A phenylalanine on a short, proline-flanked stretch of helix is the landmark of this site on the target, a DUF1997 domain-containing protein from Cyanophyceae. The binder is a helical miniprotein of 63 residues. All structures here are models, and every effect on binding is a computed estimate that no experiment has tested.

Target sequence: MDIRFSASLGVDLVVPEQPIHITNYLRQPQRVVNALAASSQIEPMDEDVYRLKMRQLNFMTLCIQPVVDMRVWLMEPATINLKSIACDVRGIDYNRDKFSLDLNGRLSPAQQHGVTYLKGQADLVVQVELPPPFTFMPRPLLETAGNGLLMSVLSTIKQRLMQQLLNDYRNWVALQMENNTPTDPIAVNPLN

Starting binder: NKKKKKKKKIAEELIEFNRKMVEKGYSKEEILKFAIRAIKEFFDDDDEEFAEEVLEKTLELVQ

Backbone model:
């Protein structure tokens, strides 16, 4: 049985004011990738390509471990984009040729009424061939379970990503302010 | 309420699915394993009455 699961999740978060605007922070895609690593194992593959090894996922009696290759890049002026480019699936009694994963994400700053927001969207689609006995289950019931699993994955990633990203932003600003201290004749570089 | 009506419908669909597994000749162990996993998937601690109904009816089907 070929079945499609999907989930979409938005981000709309107020960014507390800092001496350096978050737009400058978001021009560093690697910082967003590092924040993603808090929820999963991430291995760099190429300059803008990363391998995400997910924890084992359980869909009823099926146990799978997705391994997703993602491209993460800056789109001017300060939008971070993420797109899956390959997916491999590890698990027993599973047809890997019938599994596909399409993940698209973006994250950008916005200004409204003098307040800075962090706005984002993630869209996840999985197509899979399910073996018996799943072929006897009502399709709406399978879709409810599968869509729920995908939403749970996105929600966990969102919560951890936002938490890590905002913390890293504040720390990054603090370091920039130390490094941008006006030069005095006897000033020394205090930190690495 | 609407949430309980949805859970009752899910329970009825799971019982019907388990009946089909019996008709297709799946073993008692396979049917019970699937039923337990489906219960964990669709019901939480607040849904105990529905989870118990699914399990009890499935046990009757595999006798």
């Amino acid at each position: 049985m070929d079945i499609r699961f999907s989930a979409s999740l938005g981000v709309d978060l107020v960014v507390p004011e800092q001496p350096i605007h978050i737009t400058n922070y978001l021009r560093q895609p690697q910082r967003v990738v590092n924040a993603l690593a808090a929820s999963s194992q991430i291995e760099p593959m190429d300059e803008d390509v990363y391998r995400l090894k997910m924890r084992q996922l359980n869909f009823m009696t099926l146990c799978i471990q997705p391994v997703v290759d993602m491209r993460v890049w800056l789109m001017e002026p300060a939008t971070i984009n993420l797109k899956s480019i390959a997916c491999d699936v590890r698990g027993i009694d599973y047809n890997r040729d019938k599994f596909s994963l399409d993940l698209n994400g973006r994250l950008s700053p916005a200004q409204q009424h003098g307040v800075t927001y962090l706005k984002g969207q993630a869209d996840l689609v999985v197509q899979v061939e399910l073996p018996p006995p799943f072929t006897f289950m009502p399709r709406p019931l399978l879709e409810t379970a599968g869509n729920g699993l995908l939403m749970s994955v996105l929600s966990t990633i969102k919560q951890r990503l936002m938490q890590q990203l905002l913390n890293d932003y504040r720390n990054w600003v603090a370091l920039q302010m130390e490094n941008n201290t006006p030069t005095d004749p006897i000033a020394v570089n205090p930190l690495n | 309420n609407k949430k309980k009506k949805k859970k009752k419908k899910i329970a009825e669909e799971l019982i019907e699915f388990n009946r089909k597994m019996v008709e297709k000749g799946y073993s008692k162990e396979e049917i019970l394993k699937f039923a337990i996993r489906a219960i964990k998937e669709f019901f939480d601690d607040d849904d105990e009455e529905f989870a118990e109904e699914v399990l009890e009816k499935t046990l009757e089907l595999v006798q």

That landmark is the target's F136. Around it lies a largely nonpolar surface, with P133, F134, L141, L142 and A145 in helices and M60, T61, P132, M137 and P138 in loops. The binder faces it with two helices and the loop between them. Each mutant carries one swap in the binder and is compared with the parent sequence, meaning the best design up to that point.

## L14K

L14, in the binder's first helix, rests against the target's L141. Is L14K expected to increase affinity for the target?

No, a large decrease is expected. The mutant has no reliable modeled placement on the target, so its contacts cannot be read. A charged lysine probably fits poorly where leucine meets leucine, and it may also disturb the binder's own packing. The swap is dropped.

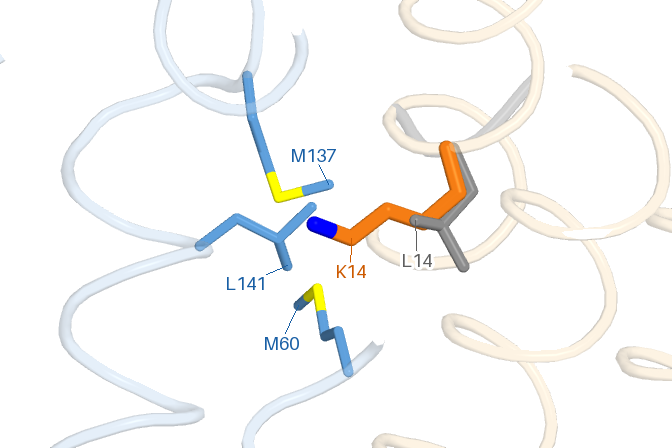
L14K laid onto the parent's pose near target M60, M137 and L141, with the old side chain gray, the new one orange and target residues blue. Throughout, dashed lines are the polar contacts of just the one model drawn; the text follows the consensus of the predictions, so the two can differ.

## K20Q

K20, farther along the first helix, only grazes the target's F136. Is predicted binding lost or gained with K20Q?

Neither; it is about the same. Glutamine settles against F136, but the closer contact brings no clear advantage. A long, neutral, polar side chain seems to serve as well as a charged one here. The parent sequence keeps K20.

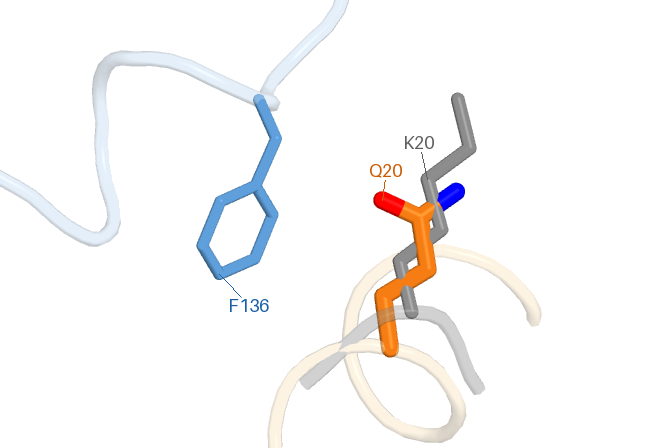
K20Q beside target F136.

## K24N

The binder's K24 lies near the end of the first helix and leans on the target's F136. In which direction does predicted affinity move with K24N?

Upward. Asparagine also touches F136, so the contacts alone do not explain the gain. A compact, uncharged amide may sit beside the ring more comfortably than a long, flexible lysine. N24 enters the parent sequence.

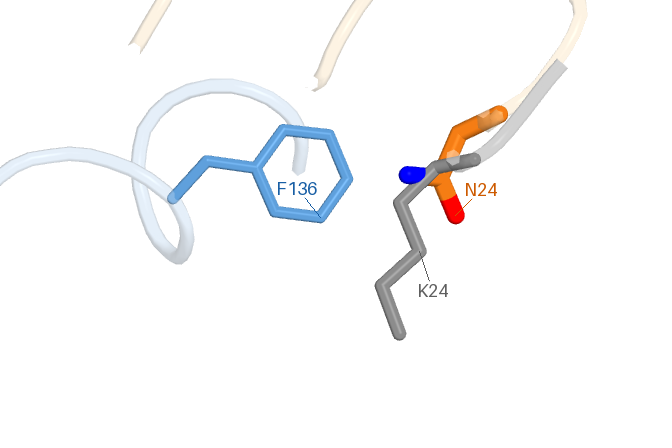
K24N beside target F136.

## I10P

I10, in the binder's first helix, contacts the target's L141. How would you characterize the modeled outcome of I10P?

Binding is predicted to be severely impaired, and no dependable pose emerges. Proline lacks the backbone NH that a helix uses for hydrogen bonding, so it likely distorts the helix as well as removing isoleucine's contact. I10 stays.

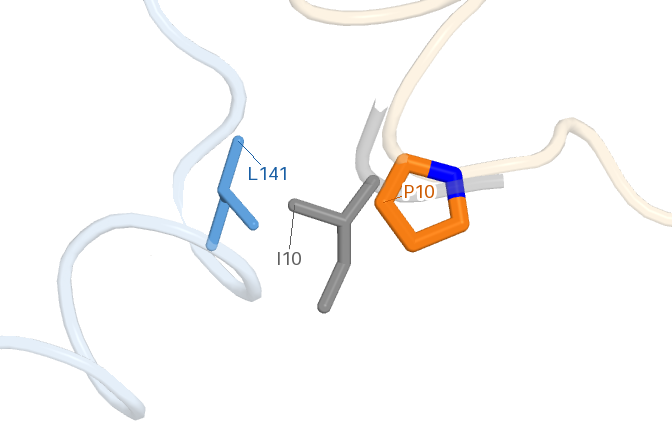
I10P with target L141.

## K20L

With N24 in place, the binder's K20 lies against the target's F136. What is your best estimate: does K20L strengthen, weaken or preserve binding?

It weakens binding greatly, by this estimate. The binder adopts a different pose, with L20 against the target's L141 and A145. A new hydrophobic spot may favor a competing, poorer arrangement, although a changed pose makes it hard to single out a cause. The swap is discarded.

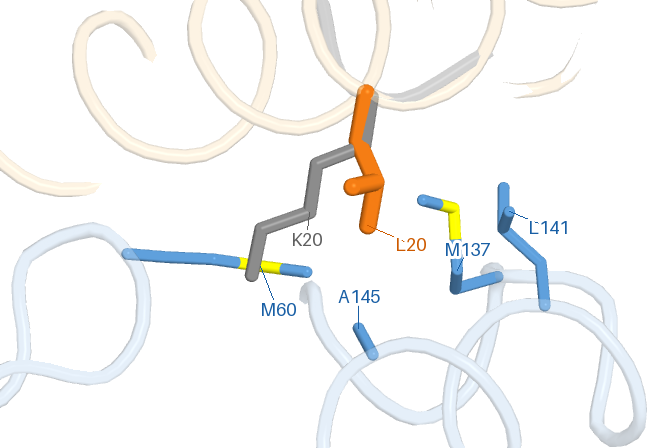
K20L with the old binder laid onto the new pose, alongside target M60, M137, L141 and A145.

## F42Y

F42, in the binder's second helix, sits among the target's M60, L141 and A145. Imagine a mutant that differs from the parent sequence only by F42Y: how would its affinity compare?

It is predicted to be higher. Tyrosine keeps those contacts, reaches the target's M137 and forms a hydrogen bond to the backbone of L141. The likely benefit is that the ring still covers the nonpolar patch while the added hydroxyl finds a polar partner. Y42 is carried forward alongside N24.

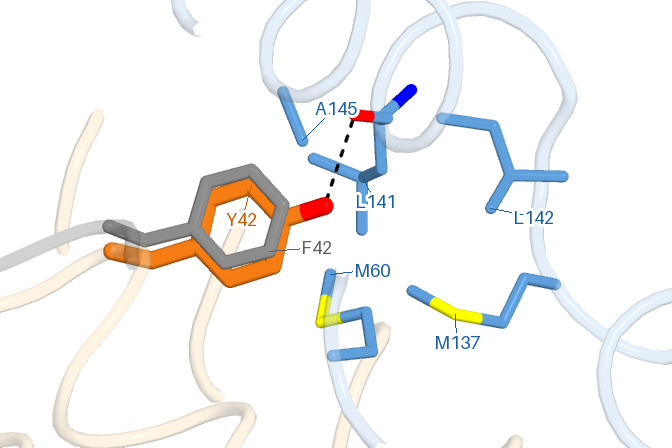
F42Y among target M60, M137, L141, L142 and A145.

## R37K

From the second helix, the binder's R37 touches the target's M60 and hydrogen-bonds to its backbone. Is R37K expected to raise affinity?

No, little change is expected. Lysine stays against M60 without the hydrogen bond, while the binder's loop residue Y26 picks up the target's P132. Either the bond contributes little, as is common where water competes for it, or the added contact compensates. R37 remains.

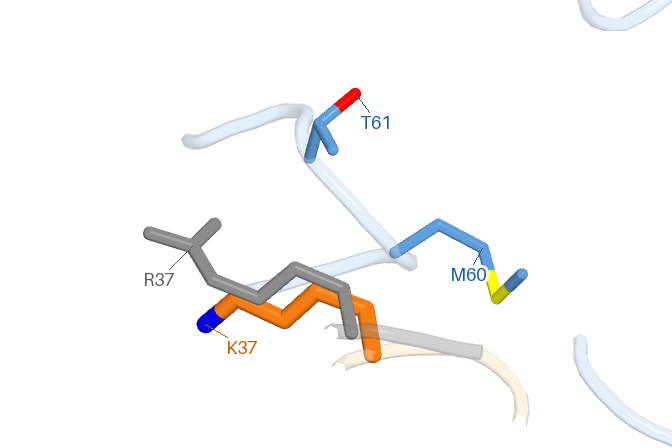
R37K near target M60 and T61.

## F34Y

The binder's F34, also in the second helix, nestles among the target's M60, T61, P133 and F134. Is predicted binding lost or gained with F34Y?

It declines. Tyrosine hydrogen-bonds to T61 and still touches T61, P133 and F134, but both it and the binder's Y42 lose contact with M60. The binder's L14 gains a contact with the target's L141. Making room for the hydroxyl seems to cost more in packing than the new bond repays, so the same chemical change can help at position 42 and hurt here. F34 is kept.

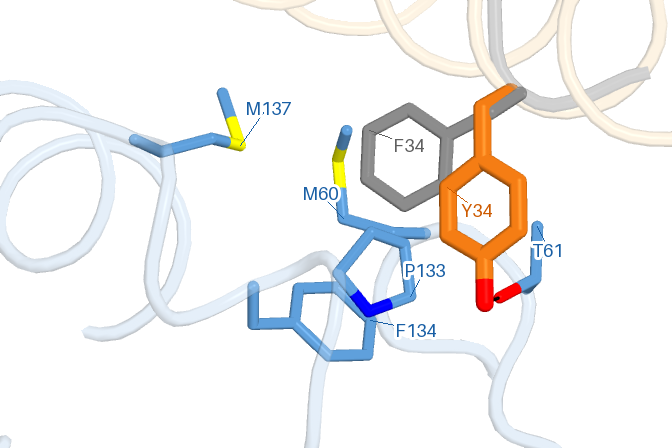
F34Y among target M60, T61, P133, F134 and M137.

## F34I

Again the starting point is F34, with its ring against the target's M60, T61, P133 and F134. Which way does predicted affinity move with F34I?

Sharply downward. Isoleucine holds on to T61 and P133 but misses M60 and F134, and the binder's Y42 slips off the target's M137. Added contacts from binder L14 to target L141 and from binder Y26 to target P132 do not make up the loss. Together with the tyrosine mutant, this suggests that the site needs the reach of a flat ring with a nonpolar tip. The parent sequence is unchanged.

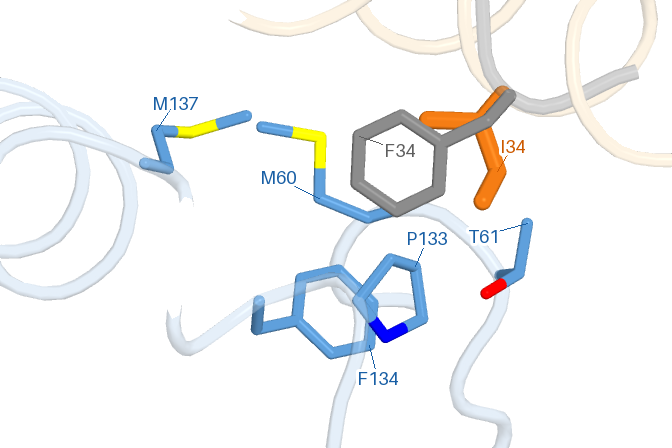
F34I among target M60, T61, P133, F134 and M137.

## F17T

F17 projects from the binder's first helix onto the target's P133, F136 and M137. How would you describe the modeled outcome of F17T?

Predicted binding improves. Threonine gives up P133 but still touches F136 and M137, and it hydrogen-bonds to the backbone of F136. The binder's M21 now reaches F136 too. A smaller side chain plausibly lets the helix settle around the target's ring, while its hydroxyl satisfies a backbone group that phenylalanine cannot. T17 joins N24 and Y42 in the parent sequence.

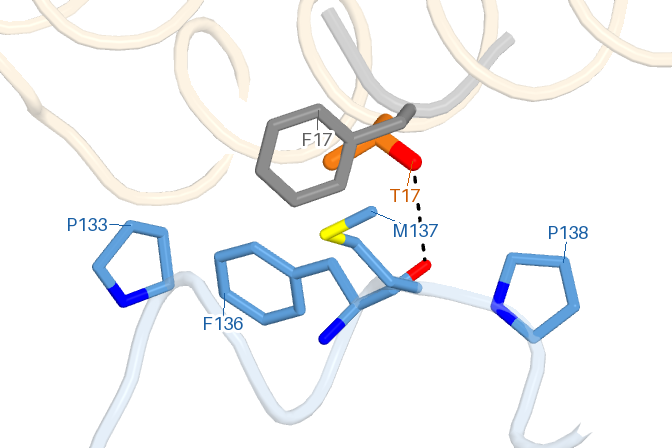
F17T with target P133, F136, M137 and P138.

## T17I

The binder's T17 now contacts the target's F136 and M137 and bonds to the F136 backbone. By your best estimate, does T17I strengthen, weaken or preserve binding?

The estimate is a drastic weakening, with no trustworthy pose. Isoleucine branches like threonine but is larger and has no hydroxyl, so it cannot make the same bond. That is probably only part of the reason, since phenylalanine also lacks a hydroxyl and does give a pose. Isoleucine may offer neither threonine's polar fit nor the ring's broad packing. T17 stays.

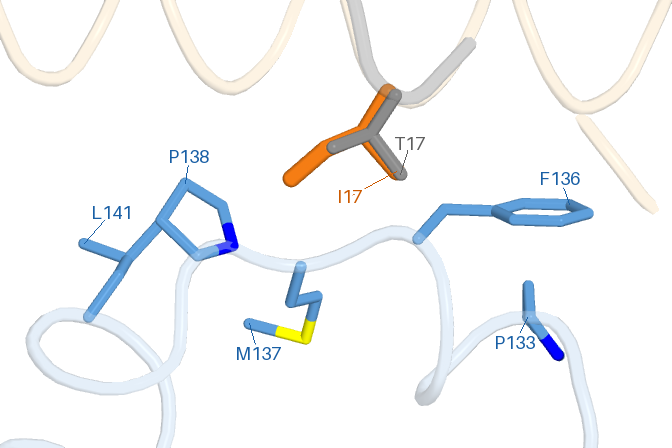
T17I with target P133, F136, M137, P138 and L141.

## N24D

The binder's N24 rests on the target's F136. If a mutant differs from the parent sequence only by N24D, how does its affinity compare?

It is predicted to be lower. Aspartate has nearly the same shape and still touches F136, which points to charge as the likely cause. A carboxylate is costly to shield from water beside an aromatic ring. Since lysine also fares worse than asparagine, a neutral group seems to suit this spot, and N24 is retained.

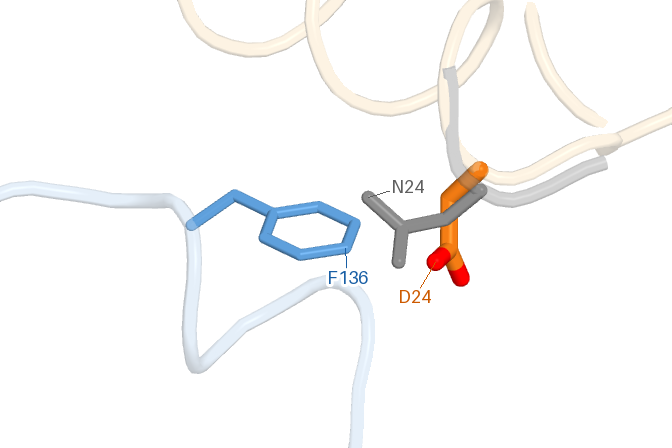
N24D beside target F136.

## E41T

E41, in the binder's second helix, touches the target's A145. Is E41T expected to increase affinity?

No, it is expected to stay about level. Threonine keeps A145 and adds the target's M60, with no clear benefit. This position apparently depends little on glutamate's charge or length. The parent sequence keeps E41.

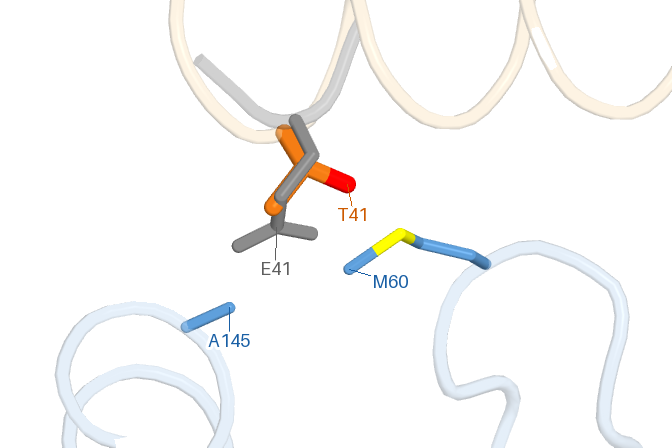
E41T near target M60 and A145.

## K20M

In the current parent sequence, the binder's K20 still lies against the target's F136. Is predicted binding lost or gained with K20M?

It falls steeply. Methionine touches F136 just as lysine does, so the contacts offer no explanation. Across this position, both hydrophobic replacements do badly while glutamine is tolerated, which suggests a need for a polar tip that can face water. K20 remains.

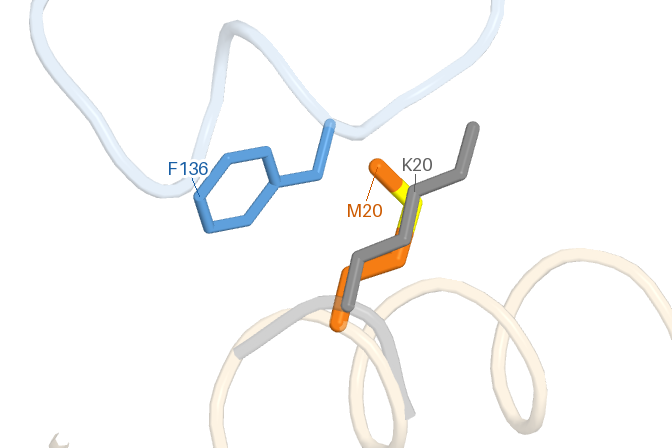
K20M beside target F136.

## K3Y

K3, near the beginning of the binder's first helix, makes no consistent contact with the target. In which direction does predicted affinity move with K3Y?

It stays roughly where it is. Tyrosine makes no lasting contact either, presumably because the position is too far from the interface for a ring to help. The swap is not adopted.

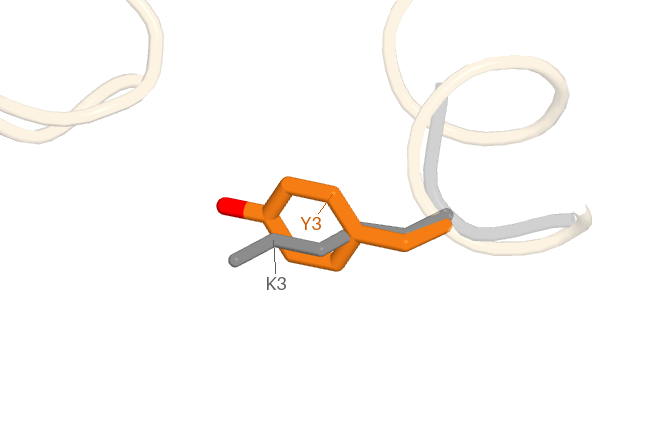
K3Y, with no target residue close enough to be drawn.

## T17S

In the parent sequence, T17 pairs a hydrogen bond to the target's F136 backbone with packing against F136 and M137. How would you characterize the modeled outcome of T17S?

Predicted binding is impaired. Serine keeps the bond and both contacts, but the interface shifts elsewhere. The binder's I10 gains the target's P140, and binder L14 and A38 gain L141. Meanwhile, binder Y42 loses M60, M137 and its hydrogen bond to the L141 backbone. Threonine's methyl group may therefore help hold the binder in the position that Y42 needs. T17 is kept.

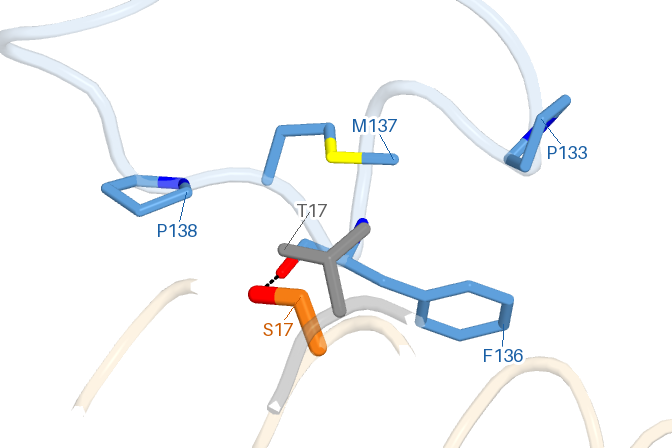
T17S with target P133, F136, M137 and P138.

## What this target wants

The best design overall carries F17T, K24N and F42Y. It has a confidently modeled interface and is predicted to bind far better than the starting binder.

Final binder: NKKKKKKKKIAEELIETNRKMVENGYSKEEILKFAIRAIKEYFDDDDEEFAEEVLEKTLELVQ

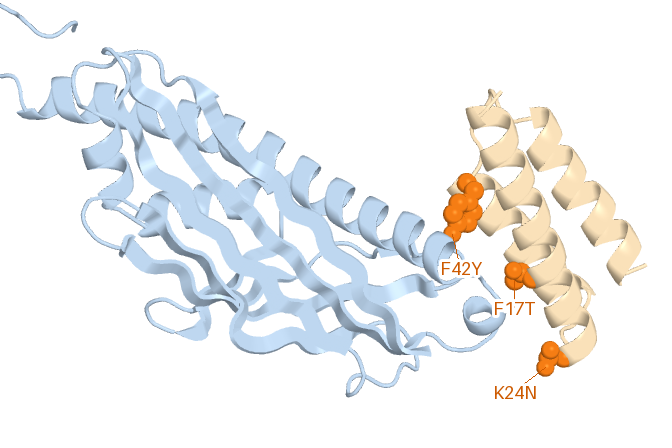
The whole final complex, with the target pale blue, the binder pale orange and side chains that differ from the start shown as orange spheres.

The predictions favor nonpolar packing supported by well-placed hydrogen bonds to the target's backbone. On the binder's first helix, they favor threonine at 17, small enough to fit beside F136 and able to bond to its backbone, with serine and especially isoleucine faring worse. The binder's K20, M21, N24 and Y26 complete the surround of that ring. Position 20 does best with a polar side chain such as lysine or glutamine, and position 24 with neutral asparagine.

On the second helix, the models favor phenylalanine at 34, against the target's T61, P133 and F134, and tyrosine at 42, where the ring covers M60, M137, L141 and A145 and the hydroxyl can reach the L141 backbone. Binder positions 37 and 41, and the distant position 3, tolerate the swaps tried.

The predictions argue against proline at 10, lysine at 14, leucine or methionine at 20, aspartate at 24, and tyrosine or isoleucine at 34. Even on this greasy surface, an added contact or hydrogen bond appears to pay only when the surrounding packing survives.